Changing a minibinder against YjbR

The starting design is a helical minibinder of 63 residues that lays its second and third helices against the YjbR protein of Actinomycetes. All structures and binding effects here are computed predictions, and none has been measured.

Target sequence: MAARGTSAQQGTSAQRSTSAQRKTSTQGGVSTQRGRKTRRTGVTGEEFFAIVGALPEVTRSEASTYSSFGVVGRKFGYHWPRTQTVGLKQTLSEQLALVAERPEVFEVQFTAGGFGWVVVDLAGIDHDELAELVFEAWRLTAPEDLVAAAPDPASGRG

Starting design: MDEEERLFMRRMRRLLPDLDPSIRRQLRKIFRKQRKDGNSAEDIFNVVVDRLESMDNFKFEFR

Predicted structure:
Amino acid sequence: MAARGTSAQQGTSAQRSTSAQRKTSTQGGVSTQRGRKTRRTGVTGEEFFAIVGALPEVTRSEASTYSSFGVVGRKFGYHWPRTQTVGLKQTLSEQLALVAERPEVFEVQFTAGGFGWVVVDLAGIDHDELAELVFEAWRLTAPEDLVAAAPDPASGRG
Amino acid sequence: MDEEERLFMRRMRRLLPDLDPSIRRQLRKIFRKQRKDGNSAEDIFNVVVDRLESMDNFKFEFR
Repeated sequence: MAARGTSAQQGTSAQRSTSAQRKTSTQGGVSTQRGRKTRRTGVTGEEFFAIVGALPEVTRSEASTYSSFGVVGRKFGYHWPRTQTVGLKQTLSEQLALVAERPEVFEVQFTAGGFGWVVVDLAGIDHDELAELVFEAWRLTAPEDLVAAAPDPASGRG
Repeated sequence: MDEEERLFMRRMRRLLPDLDPSIRRQLRKIFRKQRKDGNSAEDIFNVVVDRLESMDNFKFEFR
């Protein structure tokens, strides 16, 4: 489900203001510089499994065409080996922002109730960015107690 | 219209009879995309149901 769907009608999320403007104080606007290094983009399925497996209380389930990842009985992530893509829970405002900035990497697959399902092409994302998105998906899904007890991932103030 | 897609949408409407048209369009697009990617209809159904269950704003029938 690419960003070209007809799902432009989304509710205004109350949380849209929390992260878009405060993500970092030092790199302000330097995201356009991410491509200046030689080819280091791309994350393997095994690297994704390591990222998601490091989060507290994550369970992995296997199906014939995908793996799924949950926390305390609720799913937040999926991996499709045939396409090397990952699906992650995300707020509506953030998934729209991701797709608007890089439609070749991100696809809105589903939106409802202030949340959605963004699909990430592993070949087009760098490791630290994926780790941040995985942590956010987990954070949006995990019980508040577990989130409060968890240390940040190494790259962010979560 | 593919018969598998019709069956998928019928199953979804039986679980969630109050889905609005925007969500139904999204489900059809997910189904078509993932079938094109080689995912089985059963796996697509299970992923969609899991995802909707985790969002807390859907009330399922026939759980």

The binder's Ile23, Gln26, Leu27 and Ile30 in helix 2, Leu52 and Met55 in helix 3, and Phe58 in the closing loop gather around target Phe110. Binder Gln34, Val47 and Arg51 meet the target's aromatic Tyr66, Tyr78, Trp80 and Trp117. Binder Asp43 hydrogen-bonds to target Ser64 and Thr65, and binder Asp56 forms a salt bridge with target Arg74. Every change is made in the binder, and this design is the first running best.

Mutant 1. Do Gln34Leu and Met55Tyr together raise, lower or preserve binding? Prediction: They lower it. In the running best, Gln34 rests on target Trp80 and hydrogen-bonds to target Gln109, while Met55 lies against target Phe110 and Phe115. The mutant cannot be placed reliably on the target. A rigid tyrosine may fit poorly where flexible methionine sat, but the two changes are not separated.

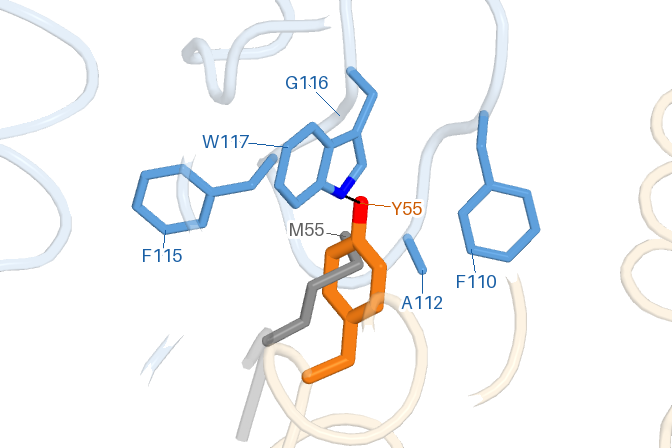
Met55Tyr, with the old side chain in gray, the new one in orange, and target residues including Phe110, Phe115 and Trp117 in blue. These views use one predicted model apiece and draw its polar contacts as dashes; the discussion ignores those that don't recur across predictions.

Mutant 2. In which direction do Asp37Val and Val47Arg shift affinity? Prediction: Downward; affinity likely drops. Asp37 in helix 2 touches target Thr83, and Val47 in helix 3 nestles among target Tyr66, Tyr78 and Trp80. No dependable bound structure emerges for the mutant. A long, charged arginine plausibly crowds that aromatic patch, though Asp37Val may contribute.

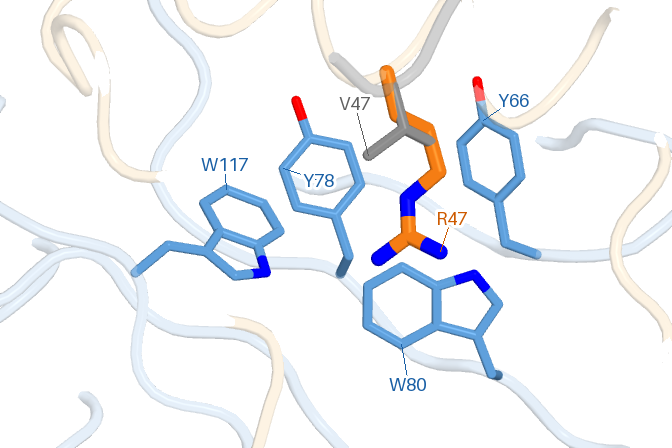
Val47Arg, laid onto the earlier design's pose, beside target Tyr66, Tyr78, Trp80 and Trp117.

Mutant 3. Do Glu3Arg and Gln34Leu impair binding? Prediction: No, they improve it, and both enter the running best. Position 3, in helix 1, has no lasting contact with the target before or after. Leu34 stays on target Trp80 but gives up the hydrogen bond to target Gln109, and binder Val47 loses touch with that tryptophan. Leucine is a reasonable partner for an aromatic ring, yet these contacts do not explain the gain.

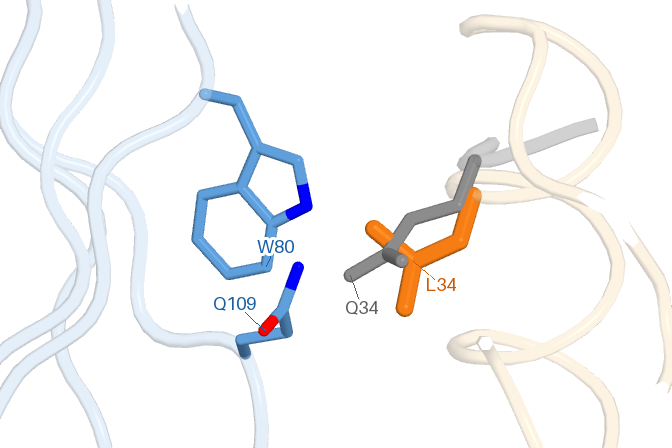
Gln34Leu beside target Trp80 and Gln109.

Mutant 4. If the running best acquires Asp43Pro, which way does binding move? Prediction: Sharply downward, most likely. Asp43, early in helix 3, hydrogen-bonds to target Ser64 and Thr65 and leans on target Tyr66. Proline cannot make those side-chain bonds and may distort the helix, which could be why the mutant has no clear placement.

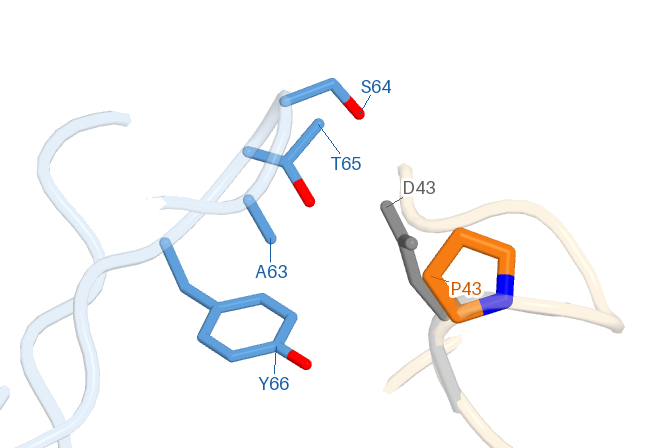
Asp43Pro, laid onto the earlier design's pose, near target Ser64, Thr65 and Tyr66.

Mutant 5. True or false: Phe58Val changes binding very little? Prediction: False; binding deteriorates. Phe58 reaches from the closing loop to target Phe110 and Ala112. The much smaller valine may fall short of them or support the binder's own fold less well, although the mutant's pose is too uncertain to tell.

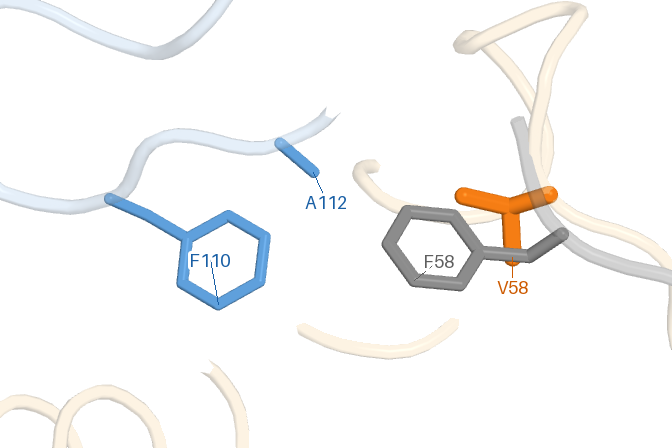
Phe58Val with target Phe110 and Ala112.

Mutant 6. So if I introduce Glu53Pro, does binding go down? Prediction: Yes, it drops steeply. Glu53 only grazes target Arg74, so little direct contact is at stake. Proline lacks the backbone NH that a helix needs, and it probably disrupts helix 3, which carries much of the interface. The mutant finds no convincing position on the target.

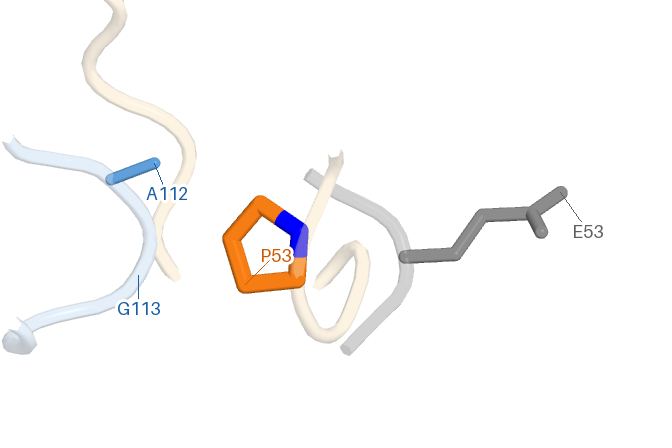
Glu53Pro with target Ala112 and Gly113.

Mutant 7. Do Asn39Phe and Asp56Glu raise, lower or preserve binding? Prediction: They lower it. Both positions are in binder loops. Glu56 keeps the salt bridge to target Arg74, whereas Phe39 trades hydrogen bonds with target Thr65 and Trp80 for packing against that tryptophan. Binder Leu34 also leaves target Trp80, and binder Asp43 loses its bond to target Ser64. This suggests, without isolating it, that the phenyl ring disturbs a polar network.

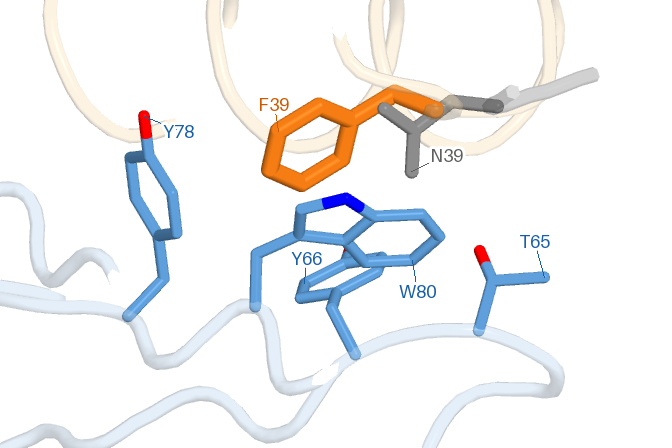
Asn39Phe near target Thr65, Tyr66, Tyr78 and Trp80.

Mutant 8. In which direction do Ile23Leu, Gln26Tyr and Ser54Tyr shift affinity? Prediction: Downward, by a large margin. Ile23 and Gln26 both lie on target Phe110, and Gln26 hydrogen-bonds to the backbone of target Thr111. Ser54, in helix 3, bonds with target Arg74, Lys75 and Lys89. Tyrosine may be too bulky for either polar site, but with three changes and no trustworthy pose the cause stays open.

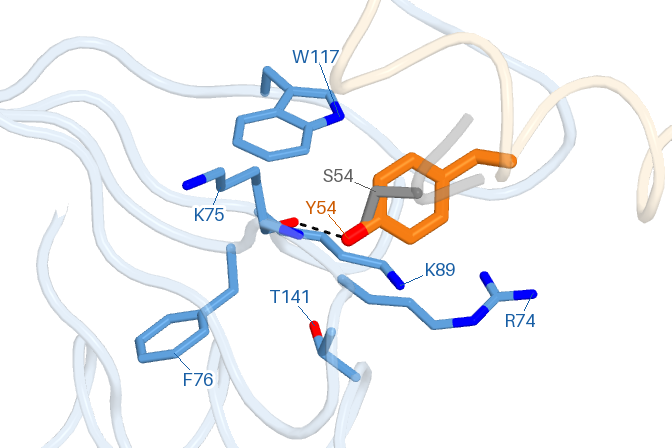
Ser54Tyr among target residues including Arg74, Lys75, Lys89 and Trp117.

Mutant 9. Does Arg51Met impair binding? Prediction: No, it improves binding greatly, and the mutant becomes the running best. Arg51, in helix 3, lies against target Tyr78 and Trp117 and hydrogen-bonds to target Gln109. Methionine packs against all three without that bond, and the likely benefit is that a charge is no longer partly buried among aromatic rings. Elsewhere, binder Ser54 gains a hydrogen bond to target Lys89 and binder Gln26 settles against target Thr111, while binder Ile30 leaves target Phe110.

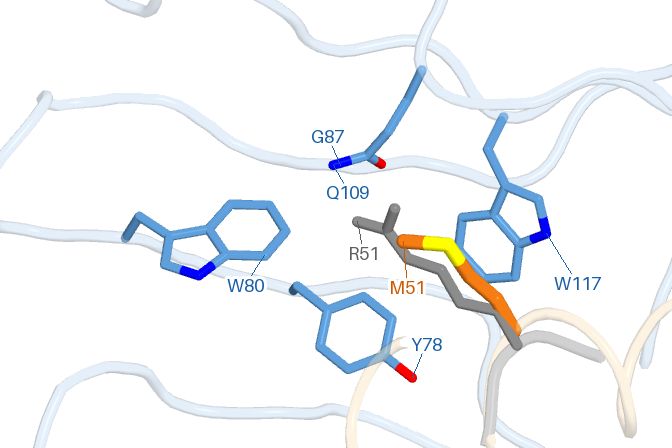
Arg51Met with target Tyr78, Trp80, Gln109 and Trp117.

Mutant 10. If the running best acquires Ile30His and Asn46Leu, which way does binding move? Prediction: Downward, most likely. His30 keeps isoleucine's contact with target Gln109 and adds a hydrogen bond to it. Position 46, in helix 3, merely brushes target Tyr66 with either side chain. The new bond may not repay the cost of taking a polar ring out of water, though Asn46Leu could also matter.

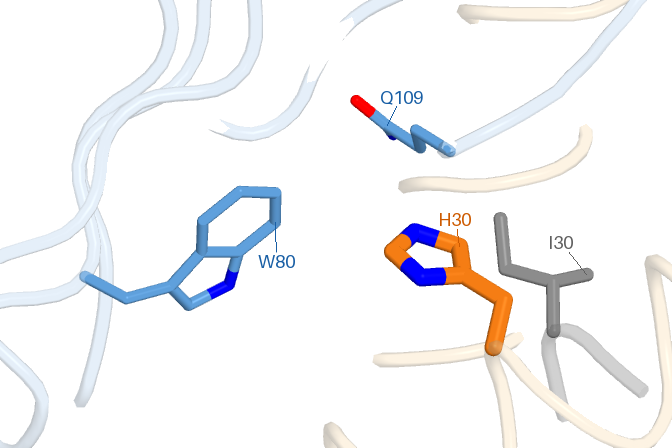
Ile30His beside target Trp80 and Gln109.

Mutant 11. True or false: Arg3Glu with Phe62Tyr changes binding very little? Prediction: True, and the running best stays as it is. Neither position, one in helix 1 and one in the tail, holds a contact with the target before or after. The result also casts doubt on any important role for Arg3 in mutant 3.

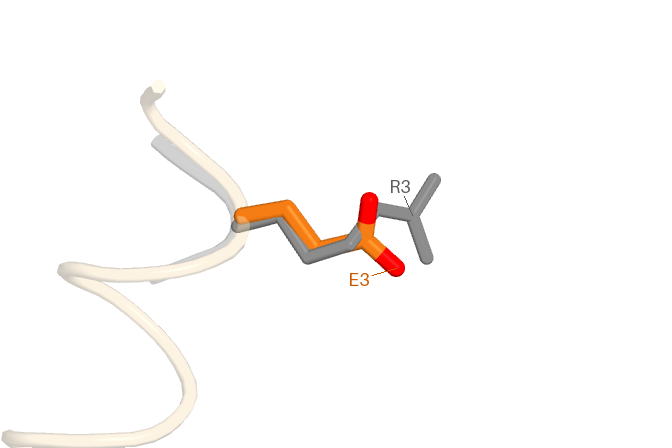
Arg3Glu, with no target residue close enough to be drawn.

Mutant 12. So if I introduce Leu27Pro and Asn39Glu, does binding go down? Prediction: Yes, it falls a long way. Leu27 presses on target Phe110, a contact that proline loses, and binder Ile30 shifts from target Gln109 to that ring. Glu39 retains the hydrogen bond to target Thr65 and also touches target Trp80. Proline within helix 2 is therefore the likelier cause, removing packing and perhaps bending the helix.

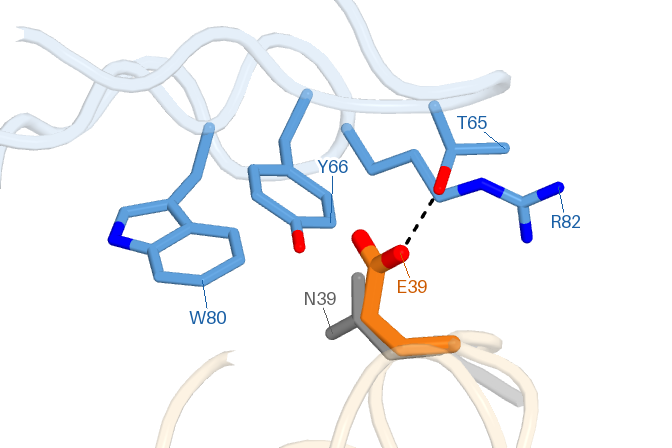
Asn39Glu near target Thr65, Tyr66, Trp80 and Arg82.

Mutant 13. Do Ile30Gln, Leu34Ile and Glu53Trp raise, lower or preserve binding? Prediction: They lower it. Gln30 adds a hydrogen bond to the backbone of target Gln109 and a contact with target Phe110. Ile34 still meets target Trp80, and position 53 keeps its backbone bond to target Arg74. The contacts offer no clear explanation, though this is another setback involving a polar residue at position 30.

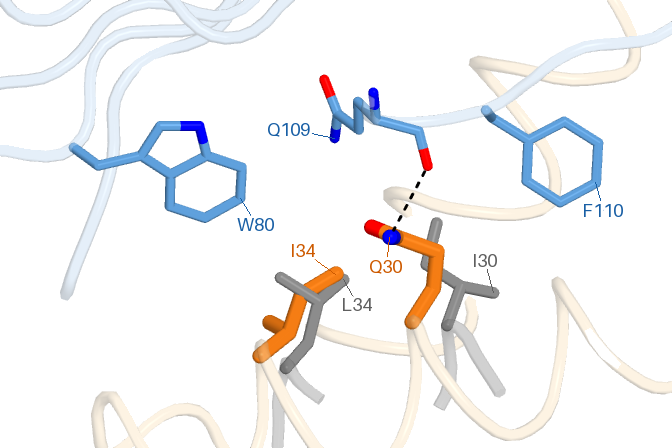
Ile30Gln and Leu34Ile with target Trp80, Gln109 and Phe110.

Mutant 14. In which direction do Met51Phe and Met55Lys shift affinity? Prediction: Downward; affinity likely drops. Phe51 keeps methionine's partners and adds target Phe110. Met55 fits among target Phe110, Ala112, Phe115 and Trp117, but lysine leaves them all and touches only target Gly113. Binder Ser54 also loses bonds to target Lys75 and Lys89. Putting a charge at the greasy site of Met55 seems the larger problem, though Phe51 is not tested alone.

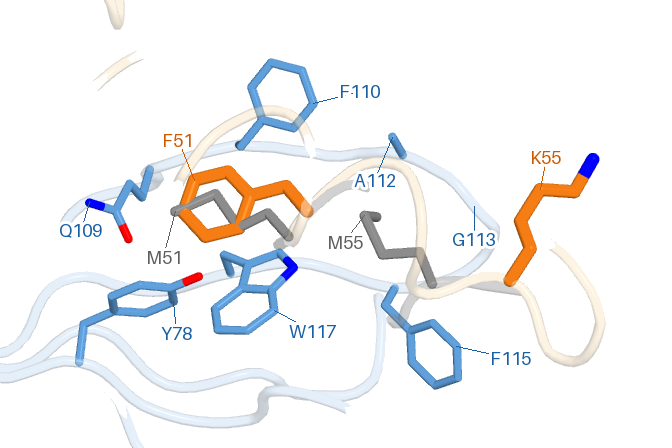
Met51Phe and Met55Lys among target residues including Tyr78, Phe110, Gly113, Phe115 and Trp117.

Mutant 15. Do Leu34Gln and Met51Gln impair binding? Prediction: No, they improve it, and both are carried forward. Position 34 returns to glutamine and remains on target Trp80. Gln51 lies against target Tyr78, Phe110 and Trp117 and hydrogen-bonds to target Gln109, so it may offer arginine's bond without arginine's charge. Binder Ile30 also regains target Phe110, and binder Asp43 adds a bond to the backbone of target Thr65. The gain belongs to the pair.

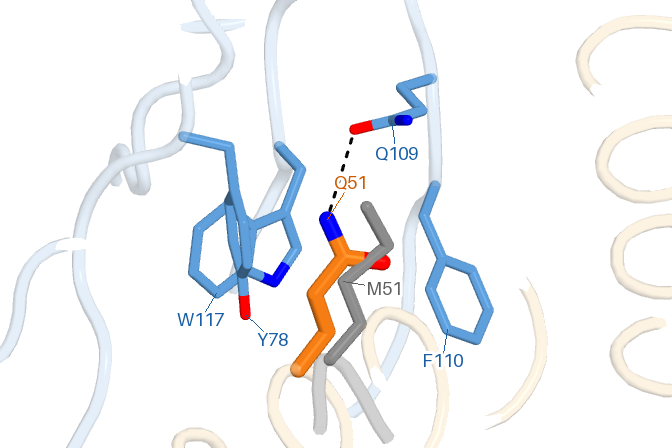
Met51Gln with target Tyr78, Gln109, Phe110 and Trp117.

Mutant 16. If the running best acquires Asp43Glu, Leu52Met and Asn57Leu, which way does binding move? Prediction: Upward, most likely, and all three are kept. The longer Glu43 preserves aspartate's bonds to target Ser64 and Thr65 and adds one to the serine's backbone. Met52 stays on target Phe110. In the closing loop, Leu57 exchanges a bond to target Gly113 for packing against target Ala112, which binder Phe58 releases. Better reach at 43 and nonpolar contact at 57 may each help.

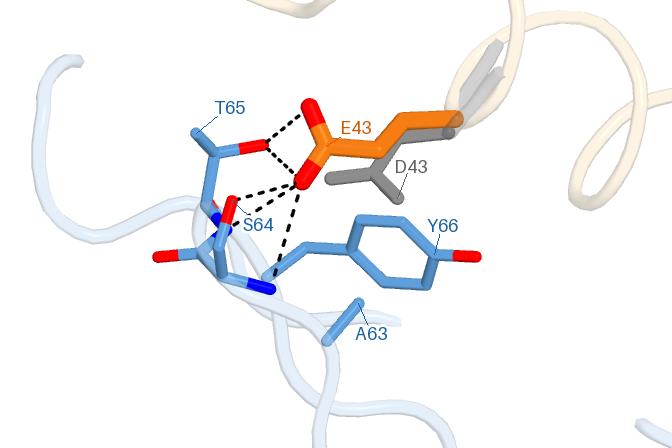
Asp43Glu beside target Ala63, Ser64, Thr65 and Tyr66.

Mutant 17. True or false: Gln51Leu changes binding very little? Prediction: False; binding deteriorates. Leucine still touches target Tyr78, Gln109 and Trp117, but it loses the hydrogen bond to that glutamine and the contact with target Phe110. This single change suggests that greasiness alone is not what the site prefers, and that a slender, neutral side chain able to hydrogen-bond suits it better.

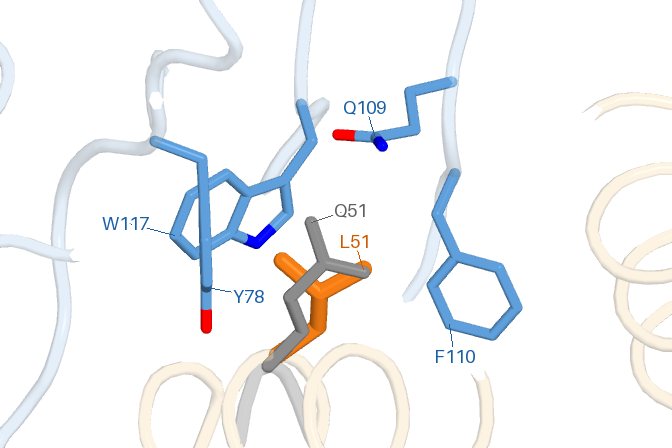
Gln51Leu with target Tyr78, Gln109, Phe110 and Trp117.

Mutant 18. So if I introduce Gln34Leu and Phe60Leu, does binding go down? Prediction: No, it holds steady, and neither change is kept. Leucine rests on target Trp80 as glutamine does, and binder Val47 regains contact with that ring. Position 60, in the tail, has no persistent target contact in either form.

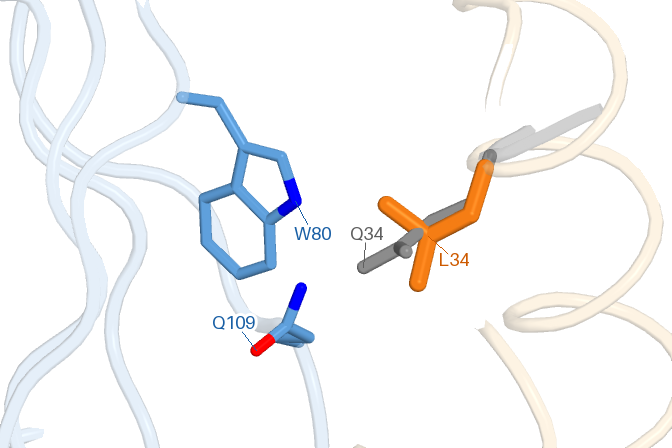
Gln34Leu next to target Trp80 and Gln109.

Mutant 19. Do Lys29Arg and Gln34Leu raise, lower or preserve binding? Prediction: They preserve it, and the running best is unchanged. Lys29, in helix 2, has no regular partner on the target, and arginine only skims target Val108 and Gln109. Leu34 again sits on target Trp80, suggesting that leucine and glutamine are nearly interchangeable in this background.

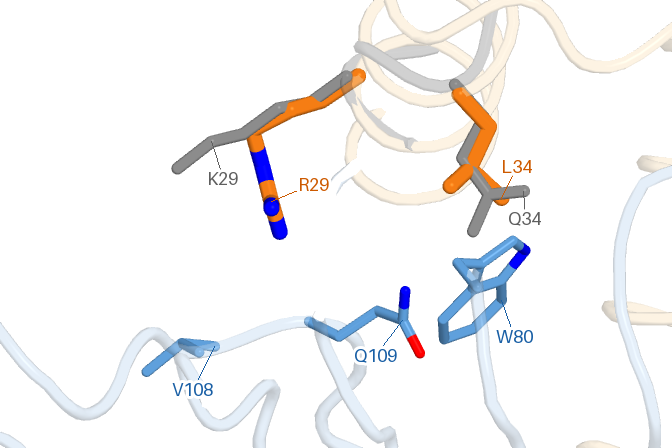
Gln34Leu and Lys29Arg with target Trp80, Val108 and Gln109.

The overall best is mutant 16, which is predicted to bind far better than the starting design. It carries Glu3Arg, Asp43Glu, Arg51Gln, Leu52Met and Asn57Leu, and its interface is modelled with confidence.

Final design: MDREERLFMRRMRRLLPDLDPSIRRQLRKIFRKQRKDGNSAEEIFNVVVDQMESMDLFKFEFR

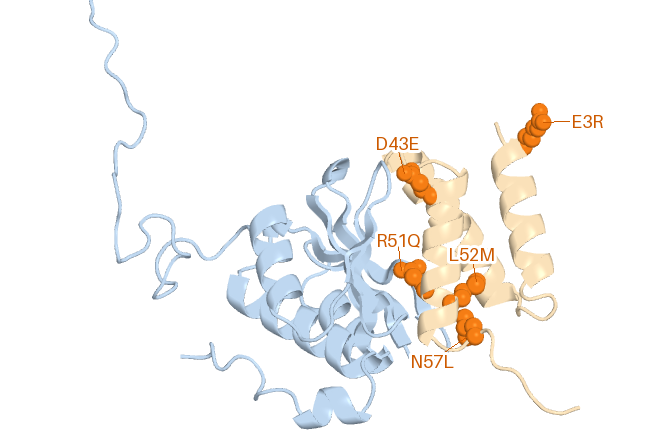
The whole final complex, with the target in pale blue, the binder in pale orange and the side chains that differ from the start as orange spheres.

The predictions favor a binder that surrounds target Phe110 with nonpolar side chains from two intact helices, here Ile23, Leu27, Ile30, Met52 and Met55. The clearest preference is at binder position 51, facing target Tyr78, Gln109 and Trp117, where a flexible, uncharged side chain does best. Methionine is much better than arginine there, and glutamine, with its hydrogen bond, is better than leucine. Binder position 34 accepts glutamine or leucine against target Trp80, and position 58 prefers phenylalanine to valine.

Around this center, the favored binder has an acidic residue at 43 and a hydrogen-bonding one at 39 for the target loop bearing Ser64 and Thr65. It keeps a compact valine at 47 for target Tyr66 and Tyr78, a small serine at 54 for target Lys75 and Lys89, and an acid at 56 for target Arg74. The predictions argue strongly against proline in either binding helix. Less certainly, since these changes come with others, they disfavor positive charge at 47 or 55, polar residues at 30, and bulky rings at 26, 39, 54 or 55.